Target, the iron-sulfur cluster regulator IscR: MKLTSRGRYAVTAILDIALHGKDMPVSLADISDRQAISLSYLEQLFAQLRREGLVHSVRGPGGGYQLGKSVEEINVGMIIAAVNESVDLSKCKGNGNCSNNSRCLTHSLWERLENQIEQYLHTITLAELVEENSDHDCETSHCHDHHH

Starting design, a 68-residue minibinder: PPPGSPTLEYFIVYPEGDRFVAVFVFRIPAEEEGEPDEIDILREEFDARDFPSLGAFYLWIRRRLARQ

Predicted structure:
């Protein structure tokens, strides 16, 4: 299995908007500076994220990107699917032609594992990622792991 | 810091049916010394009717990249 860096960069970029875009749209230049991701790469990722409705652009001064859905509605599986990255554990890329135009003996095993991984990723919400990265808030942390 | 940022190596354009396609080839530096870099290839499609020619489409892509 090979999960490429594309999915990681896409999740990082959307999470940056969720963390920093509470009041104002987030520019790709700001994401580029904060996350050390080249602007040209972000532009290509956001072309795909925009087509899937996960973000939308805001024109003009102070413009940039906002989330197209709430942080509870967006999950990691959606982000990875939007940038055309999938989990593929087989040589045949899920087409059933593992070798010599026939199914390999273990094709159904890899397909089941791929499905489990994909299902898991769809359970991880953007809200959960925001919470993991925002738990250092003074109110929540001053009470030594606070109100839960 | 973490591995370097993806950098655009080159792009190509070609017609496909009634569309013009741009394919962008990025190199993502390896995190560890001695490991091979990752190559990521991203694709964007456009209505060919929005451009007078494939050459005009190529130049439009180049100008868009220069603004970034």

The site was a largely helical surface of IscR, formed mainly by residues T4 to Y9 and I37 to A47. The binder met it with two strands and the loops near its ends. Nothing was measured in a lab: every structure and outcome here was computed. Each round made one or two swaps in the baseline, the best design so far.

## Round 1: positions 6 and 40

Following P to N at position 6 and D to Y at position 40, the binder was predicted to bind far less tightly. No reliable pose emerged. Binder P6 had rested against target Y9 and Y41, while binder D40 had formed a salt bridge with target R6 and a hydrogen bond with Y41. Losing either the rigid proline or the negative charge could have been responsible. The starting design remained the baseline.

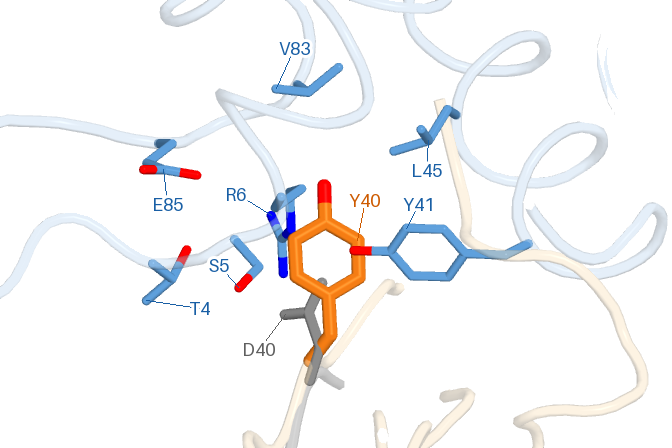
D to Y at position 40, laid onto the earlier pose near target R6 and Y41, with the old side chain gray, the new one orange and target residues blue. Throughout, dashed lines are the polar contacts of just the one model drawn; only those that persist from model to model count as bonds in the text.

## Round 2: positions 4 and 42

Next came G to K at position 4 and L to F at position 42, and the predicted call was enhanced binding. On the binder's third strand, L42 had lain against target R6, Y41 and Q44. The larger aromatic ring kept all three and reached L45 and Q48. Binder K4, in the N-terminal loop, only grazed target Y9 and A36. Fuller packing at 42 was a plausible cause, though neither swap was tested alone. Both entered the baseline.

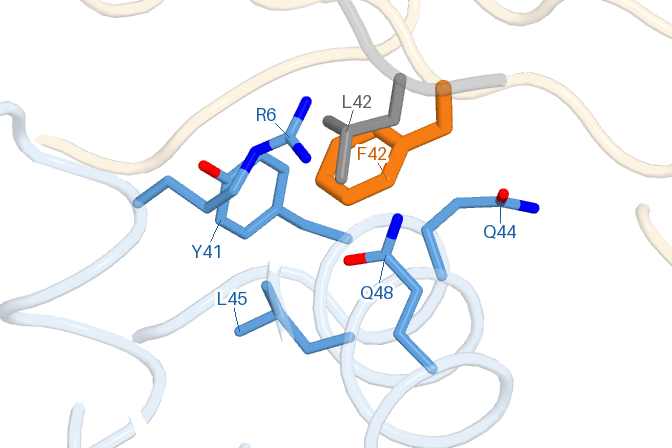
L to F at position 42, with target R6, Y41, Q44, L45 and Q48.

## Round 3: position 26

The variant with F to Q at position 26 was a much weaker predicted binder, and it was discarded. On the binder's second strand, F26 had covered target S40, Y41 and Q44. With glutamine, the complex could not be modelled with confidence. A flexible, polar side chain probably made a poor substitute for a flat, nonpolar ring.

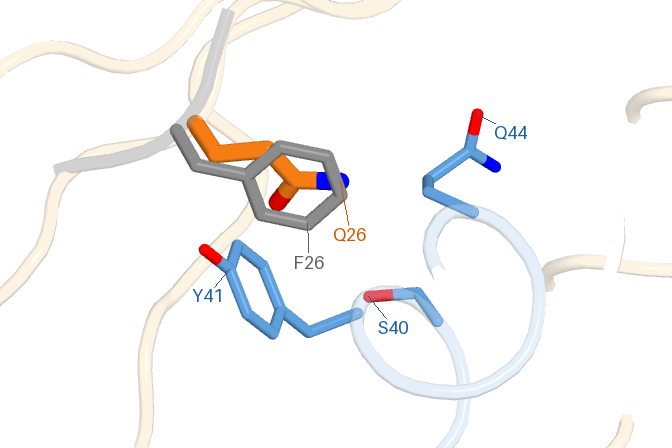
F to Q at position 26, with target S40, Y41 and Q44.

## Round 4: position 26

Compared with the baseline, F to Y at position 26 was predicted to preserve affinity. Tyrosine kept the ring's three target partners and added hydrogen bonds to S40, including its backbone, while binder I28 lost touch with target Y41. New hydrogen bonds need not bring a net gain, since they often replace bonds to water. The baseline kept F26.

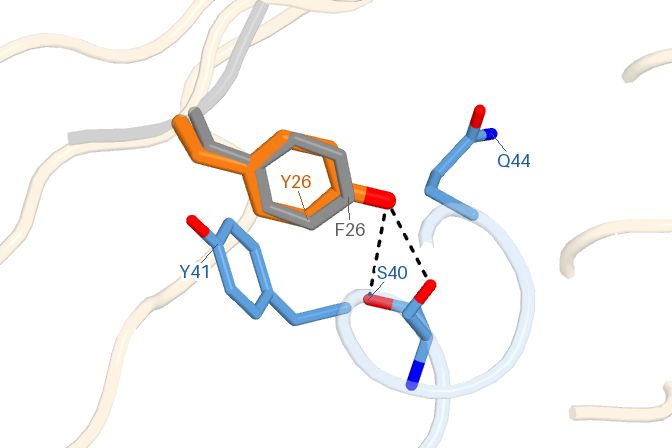
F to Y at position 26, with target S40, Y41 and Q44.

## Round 5: positions 44 and 68

Under E to R at position 44 and Q to T at position 68, predicted affinity moved upward. Binder R44, on the third strand, retained the glutamate's hydrogen bond to target Q44 and added packing against A47, though it also brought positive charge near target R50. At the binder's C-terminus, Q68 had by then no stable contact, and T68 merely brushed target L39. Binder E31 also regained a salt bridge to target R8 that had lapsed in round 2. The credit could not be divided, and both swaps were carried forward.

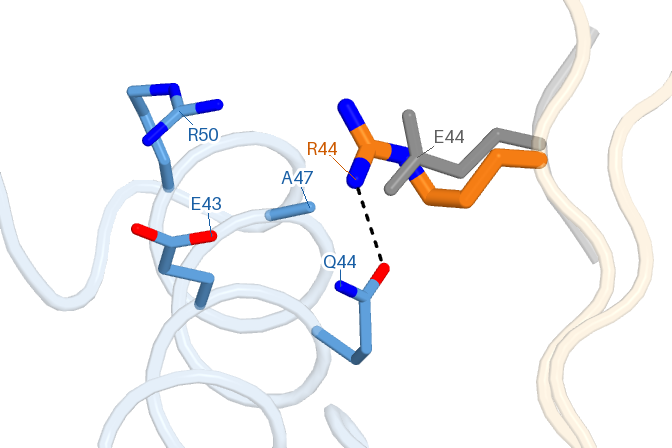
E to R at position 44, with target E43, Q44, A47 and R50.

## Round 6: positions 19 and 68

Swapping R to V at position 19 and T to Q at position 68 spared predicted affinity. Neither residue at 19 engaged the target. The restored binder Q68 lay against target L39 and S40 and hydrogen-bonded to the S40 backbone, to no evident benefit. This hinted that position 44 had mattered more in round 5, although the second swap clouded the comparison. Neither was kept.

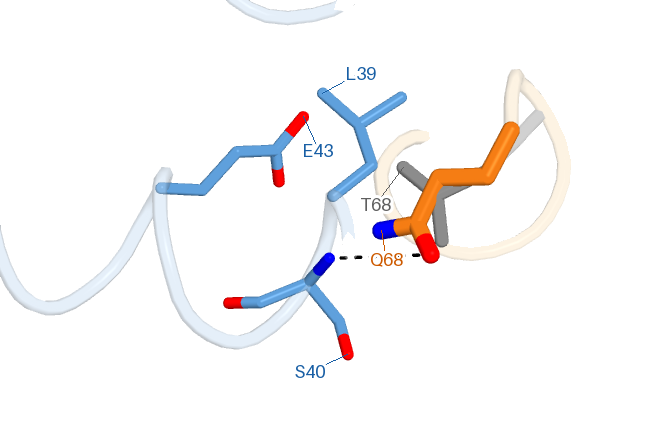
T to Q at position 68, with target L39, S40 and E43.

## Round 7: position 5

Following S to R at position 5, the binder was predicted to hold the target more tightly. Serine had hydrogen-bonded to the backbone of target A36 and S38, and arginine bonded to the same pair through its own backbone. The clearer change was next door, where binder K4 gained packing and a hydrogen bond with target S32 and a salt bridge with D33. The E31 salt bridge lapsed again. Arginine may have helped indirectly, by settling the loop so that the lysine could reach its partners. R5 joined the baseline.

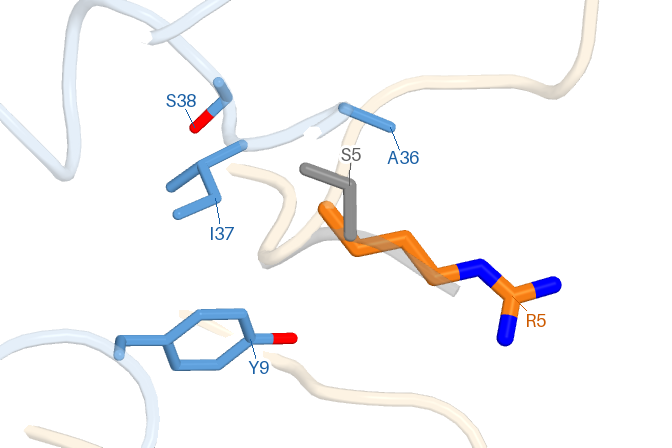
S to R at position 5, with target Y9, A36, I37 and S38.

## Round 8: position 24

For F to Y at position 24, the predicted call was no effect on binding. Both rings lay against target Q44 from the binder's second strand, and the added hydroxyl found no target partner. The baseline was unchanged.

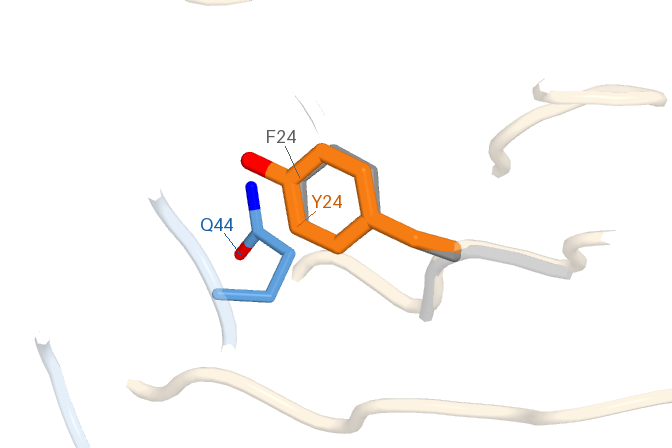
F to Y at position 24, with target Q44.

## Round 9: positions 24 and 26

With F to Y at both positions 24 and 26, the variant was predicted to be about as effective as the baseline. Binder Y24 stayed against target Q44, while Y26 kept its packing and hydrogen-bonded to target S40 and Q44. The rings seemed to be doing the work, with or without hydroxyls. Both phenylalanines stayed.

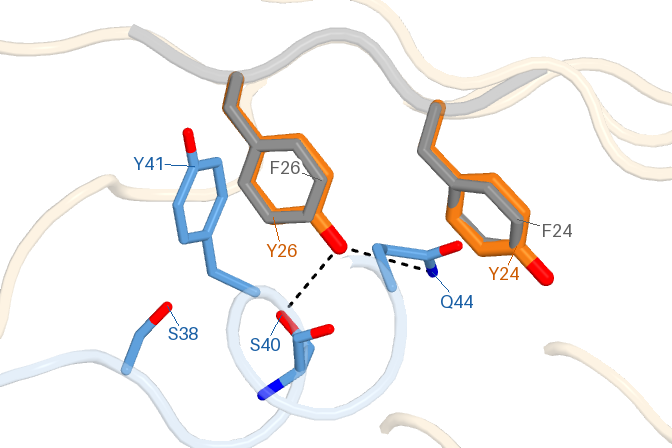
F to Y at positions 24 and 26, with target S38, S40, Y41 and Q44.

## Round 10: position 26

Relative to the baseline, F to M at position 26 was predicted to reduce affinity sharply. Methionine still touched target S40 and Y41 but missed Q44, and binder E38 lost its packing on target S5 and its bond to that backbone. Nonpolar character was apparently not enough: of the four residues modelled here, only the two aromatics served. The swap was dropped.

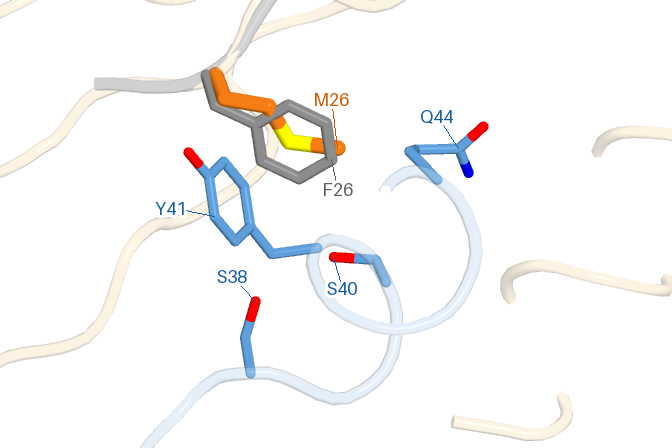
F to M at position 26, with target S38, S40, Y41 and Q44.

## Round 11: position 8

Under L to F at position 8, predicted affinity hardly moved. Both side chains, on the binder's first strand, only skimmed target S40, so the extra bulk seemed to have little to press against. Small packing contacts came and went elsewhere, and L8 was retained.

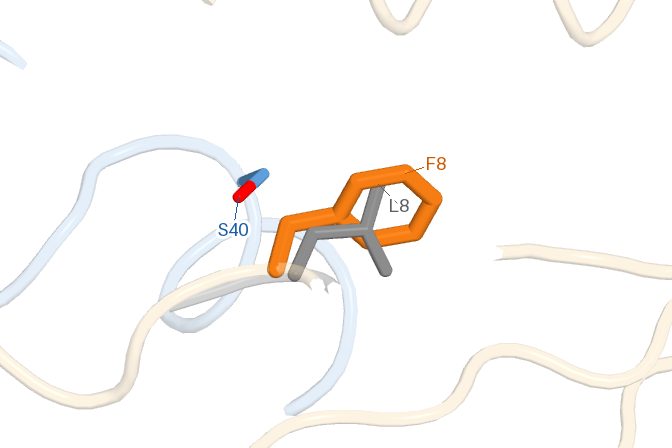
L to F at position 8, with target S40.

## Round 12: positions 24 and 44

Pairing F to Y at position 24 with R to W at position 44 left predicted affinity intact. Binder Y24 behaved as before. Tryptophan kept the hydrogen bond to target Q44 and the packing on A47, extended to Q48 and R51, and removed the like-charge pairing with R50. Position 44 evidently did not require a positive charge, but the broader contact brought no gain. The baseline stood.

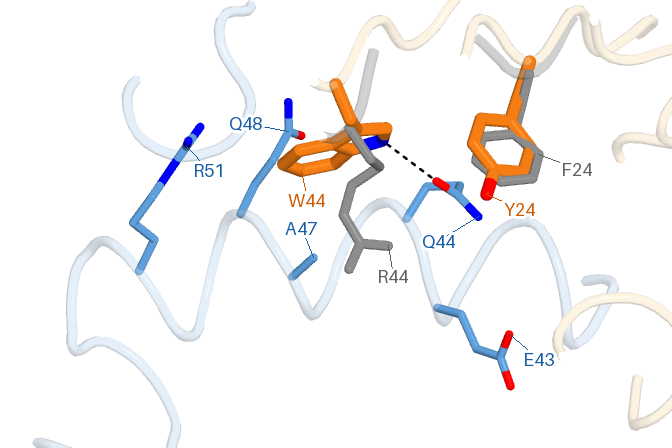
R to W at position 44 and F to Y at position 24, with target E43, Q44, A47, Q48 and R51.

## Round 13: position 6

After P to V at position 6, the binder was predicted to bind far less tightly. Valine kept proline's packing on target Y9 and Y41 and its backbone bond to S38. However, binder K4 lost target S32 and D33, even as binder R5 picked up contacts with S32, A36 and I37. Proline restricts the backbone, so it may have held this loop in a useful shape. P6 stayed.

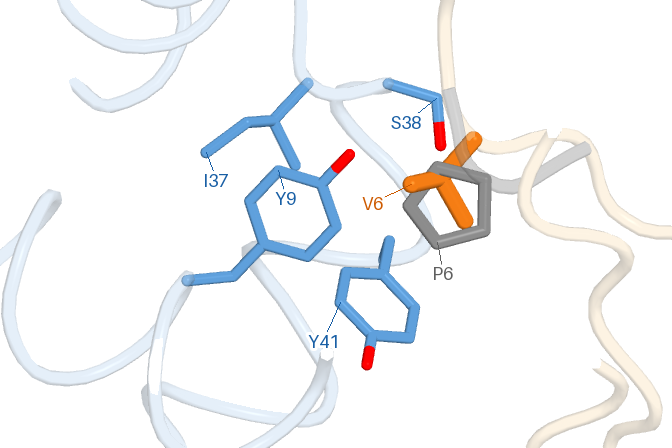
P to V at position 6, with target Y9, I37, S38 and Y41.

## Round 14: position 62

The predicted call on R to L at position 62 was greatly reduced binding. No dependable pose was found, yet R62, in the binder's helix, had made no lasting target contact. The contacts did not explain this result, though an effect on the binder's own fold was possible. The swap was set aside.

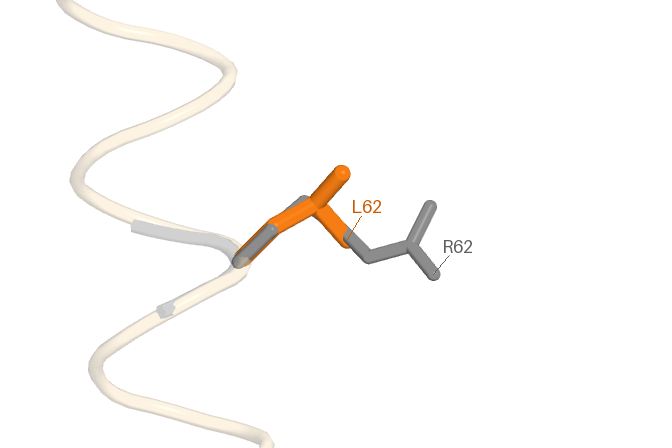
R to L at position 62, laid onto the earlier pose, with no target residue close enough to draw.

## Round 15: positions 24 and 56

The variant with F to Y at position 24 and A to D at position 56 was predicted to match the baseline. Binder Y24 again lay on target Q44, and helix position 56 made no stable target contact with either residue. Neither swap was adopted.

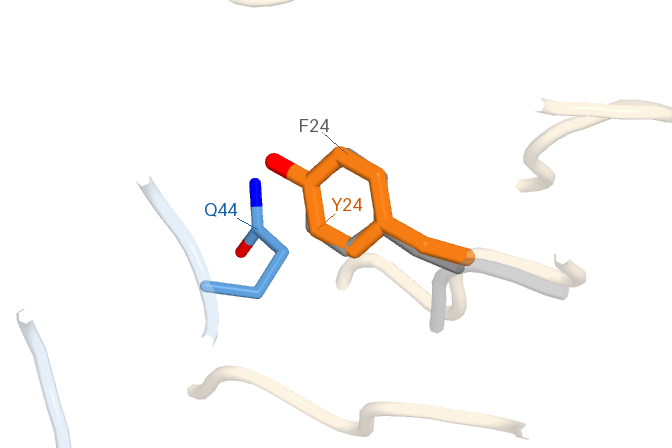
F to Y at position 24, with target Q44.

## Round 16: position 5

Against the baseline, R to L at position 5 was predicted to lower affinity steeply. Leucine packed against target A36 and I37, but the backbone hydrogen bonds to A36 and S38 disappeared, as did binder K4's hold on target S32 and D33. The nonpolar side chain may have pulled the loop out of the bonding arrangement that serine and arginine both allowed. R5 was kept.

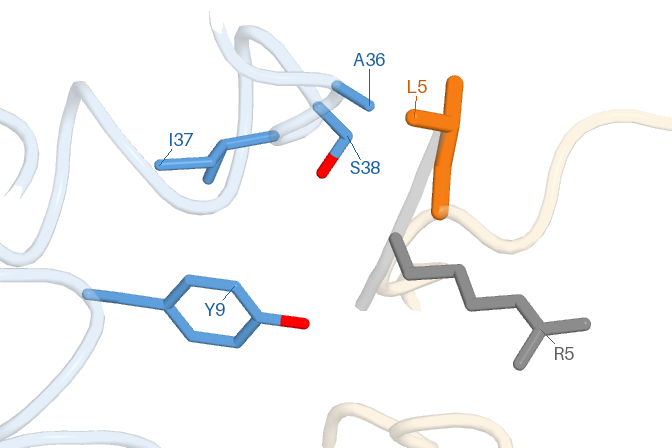
R to L at position 5, with target Y9, A36, I37 and S38.

## Round 17: positions 6 and 44

Under P to L at position 6 and R to Q at position 44, predicted affinity fell a long way. Leucine still met target Y9 and Y41 but lost the backbone bond to S38. The binder's new glutamine gave up the hydrogen bond to target Q44 and only brushed that residue and A47. Either loss could have mattered, although round 13 made the missing proline a likely contributor. Both swaps were rejected.

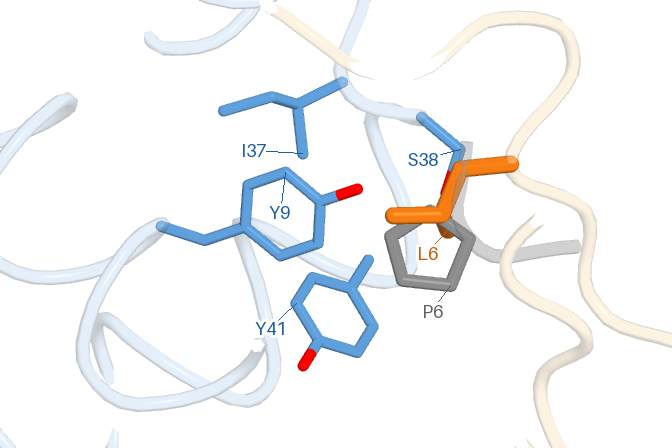
P to L at position 6, with target Y9, I37, S38 and Y41.

## Round 18: positions 42 and 64

Combining F to L at position 42 with R to I at position 64 severely compromised predicted affinity. Leucine no longer reached target L45 and Q48, and binder D40 lost its packing on target Y41. Helix position 64 only grazed target E43 before and after. The result fitted round 2 in favoring the ring at 42, but round 14 had shown that a helix arginine could matter without touching the target. The baseline kept F42 and R64.

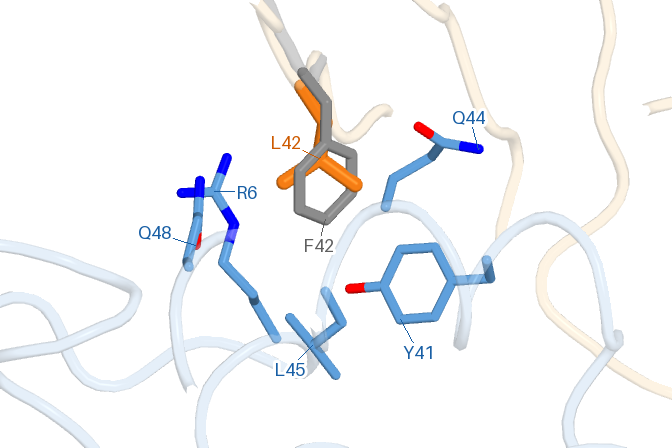
F to L at position 42, with target R6, Y41, Q44, L45 and Q48.

## Round 19: positions 24 and 66

Following F to Y at position 24 and A to R at position 66, the binder was expected to bind about as tightly as the baseline. Binder Y24 kept its contact with target Q44, and neither residue at helix position 66 engaged the target. The baseline did not change.

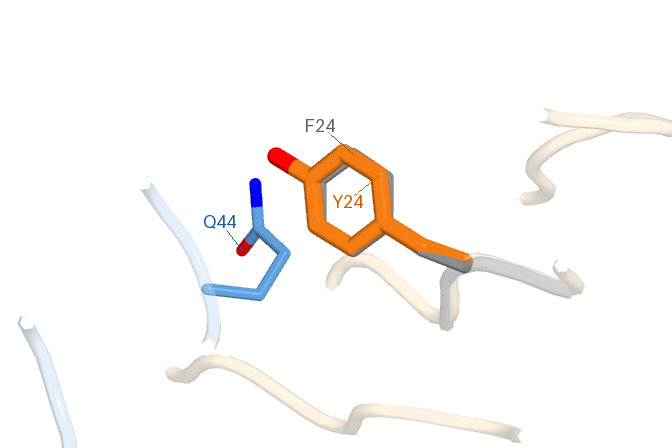
F to Y at position 24, with target Q44.

## The best design

The design from round 7 was the best overall, with a confidently modelled interface and far better predicted binding than the start. It carried G to K at position 4, S to R at 5, L to F at 42, E to R at 44 and Q to T at 68.

Final sequence: PPPKRPTLEYFIVYPEGDRFVAVFVFRIPAEEEGEPDEIDIFRREFDARDFPSLGAFYLWIRRRLART

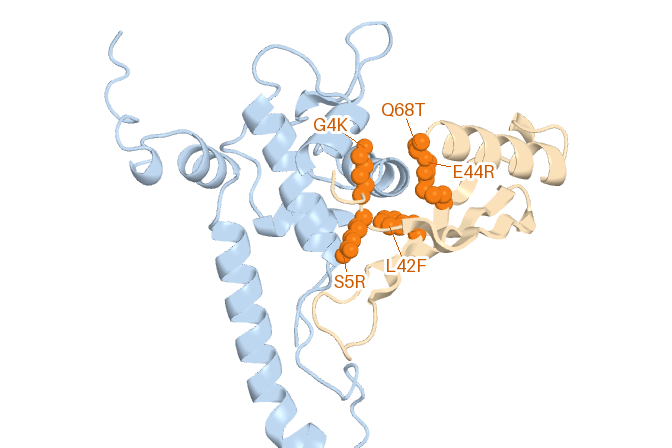
The whole final complex, with the target pale blue, the binder pale orange and the side chains that differ from the start as orange spheres.

## What this target wanted

The predictions favored aromatic rings against target Y41 and Q44: phenylalanine or tyrosine at binder position 26 and, less certainly, phenylalanine at 42, reaching to L45 and Q48. Either ring suited position 24. At 44, large side chains able to bond to target Q44 and cover A47 did well, whether arginine or tryptophan.

In the binder's N-terminal loop, the predictions favored proline at 6, arginine at 5 with its backbone bonded to target A36 and S38, and lysine at 4 reaching target S32 and D33. The final interface also used binder D40 against target R6 and Y41, E38 against target S5, and R67 against target E43, though none of these was tested alone.

The swaps to avoid, by these predictions, were those that removed the ring at 26, replaced the proline at 6, or put leucine at 5 or 62. Extra hydroxyls on the rings and extra bulk at the edge of the site brought no predicted gain.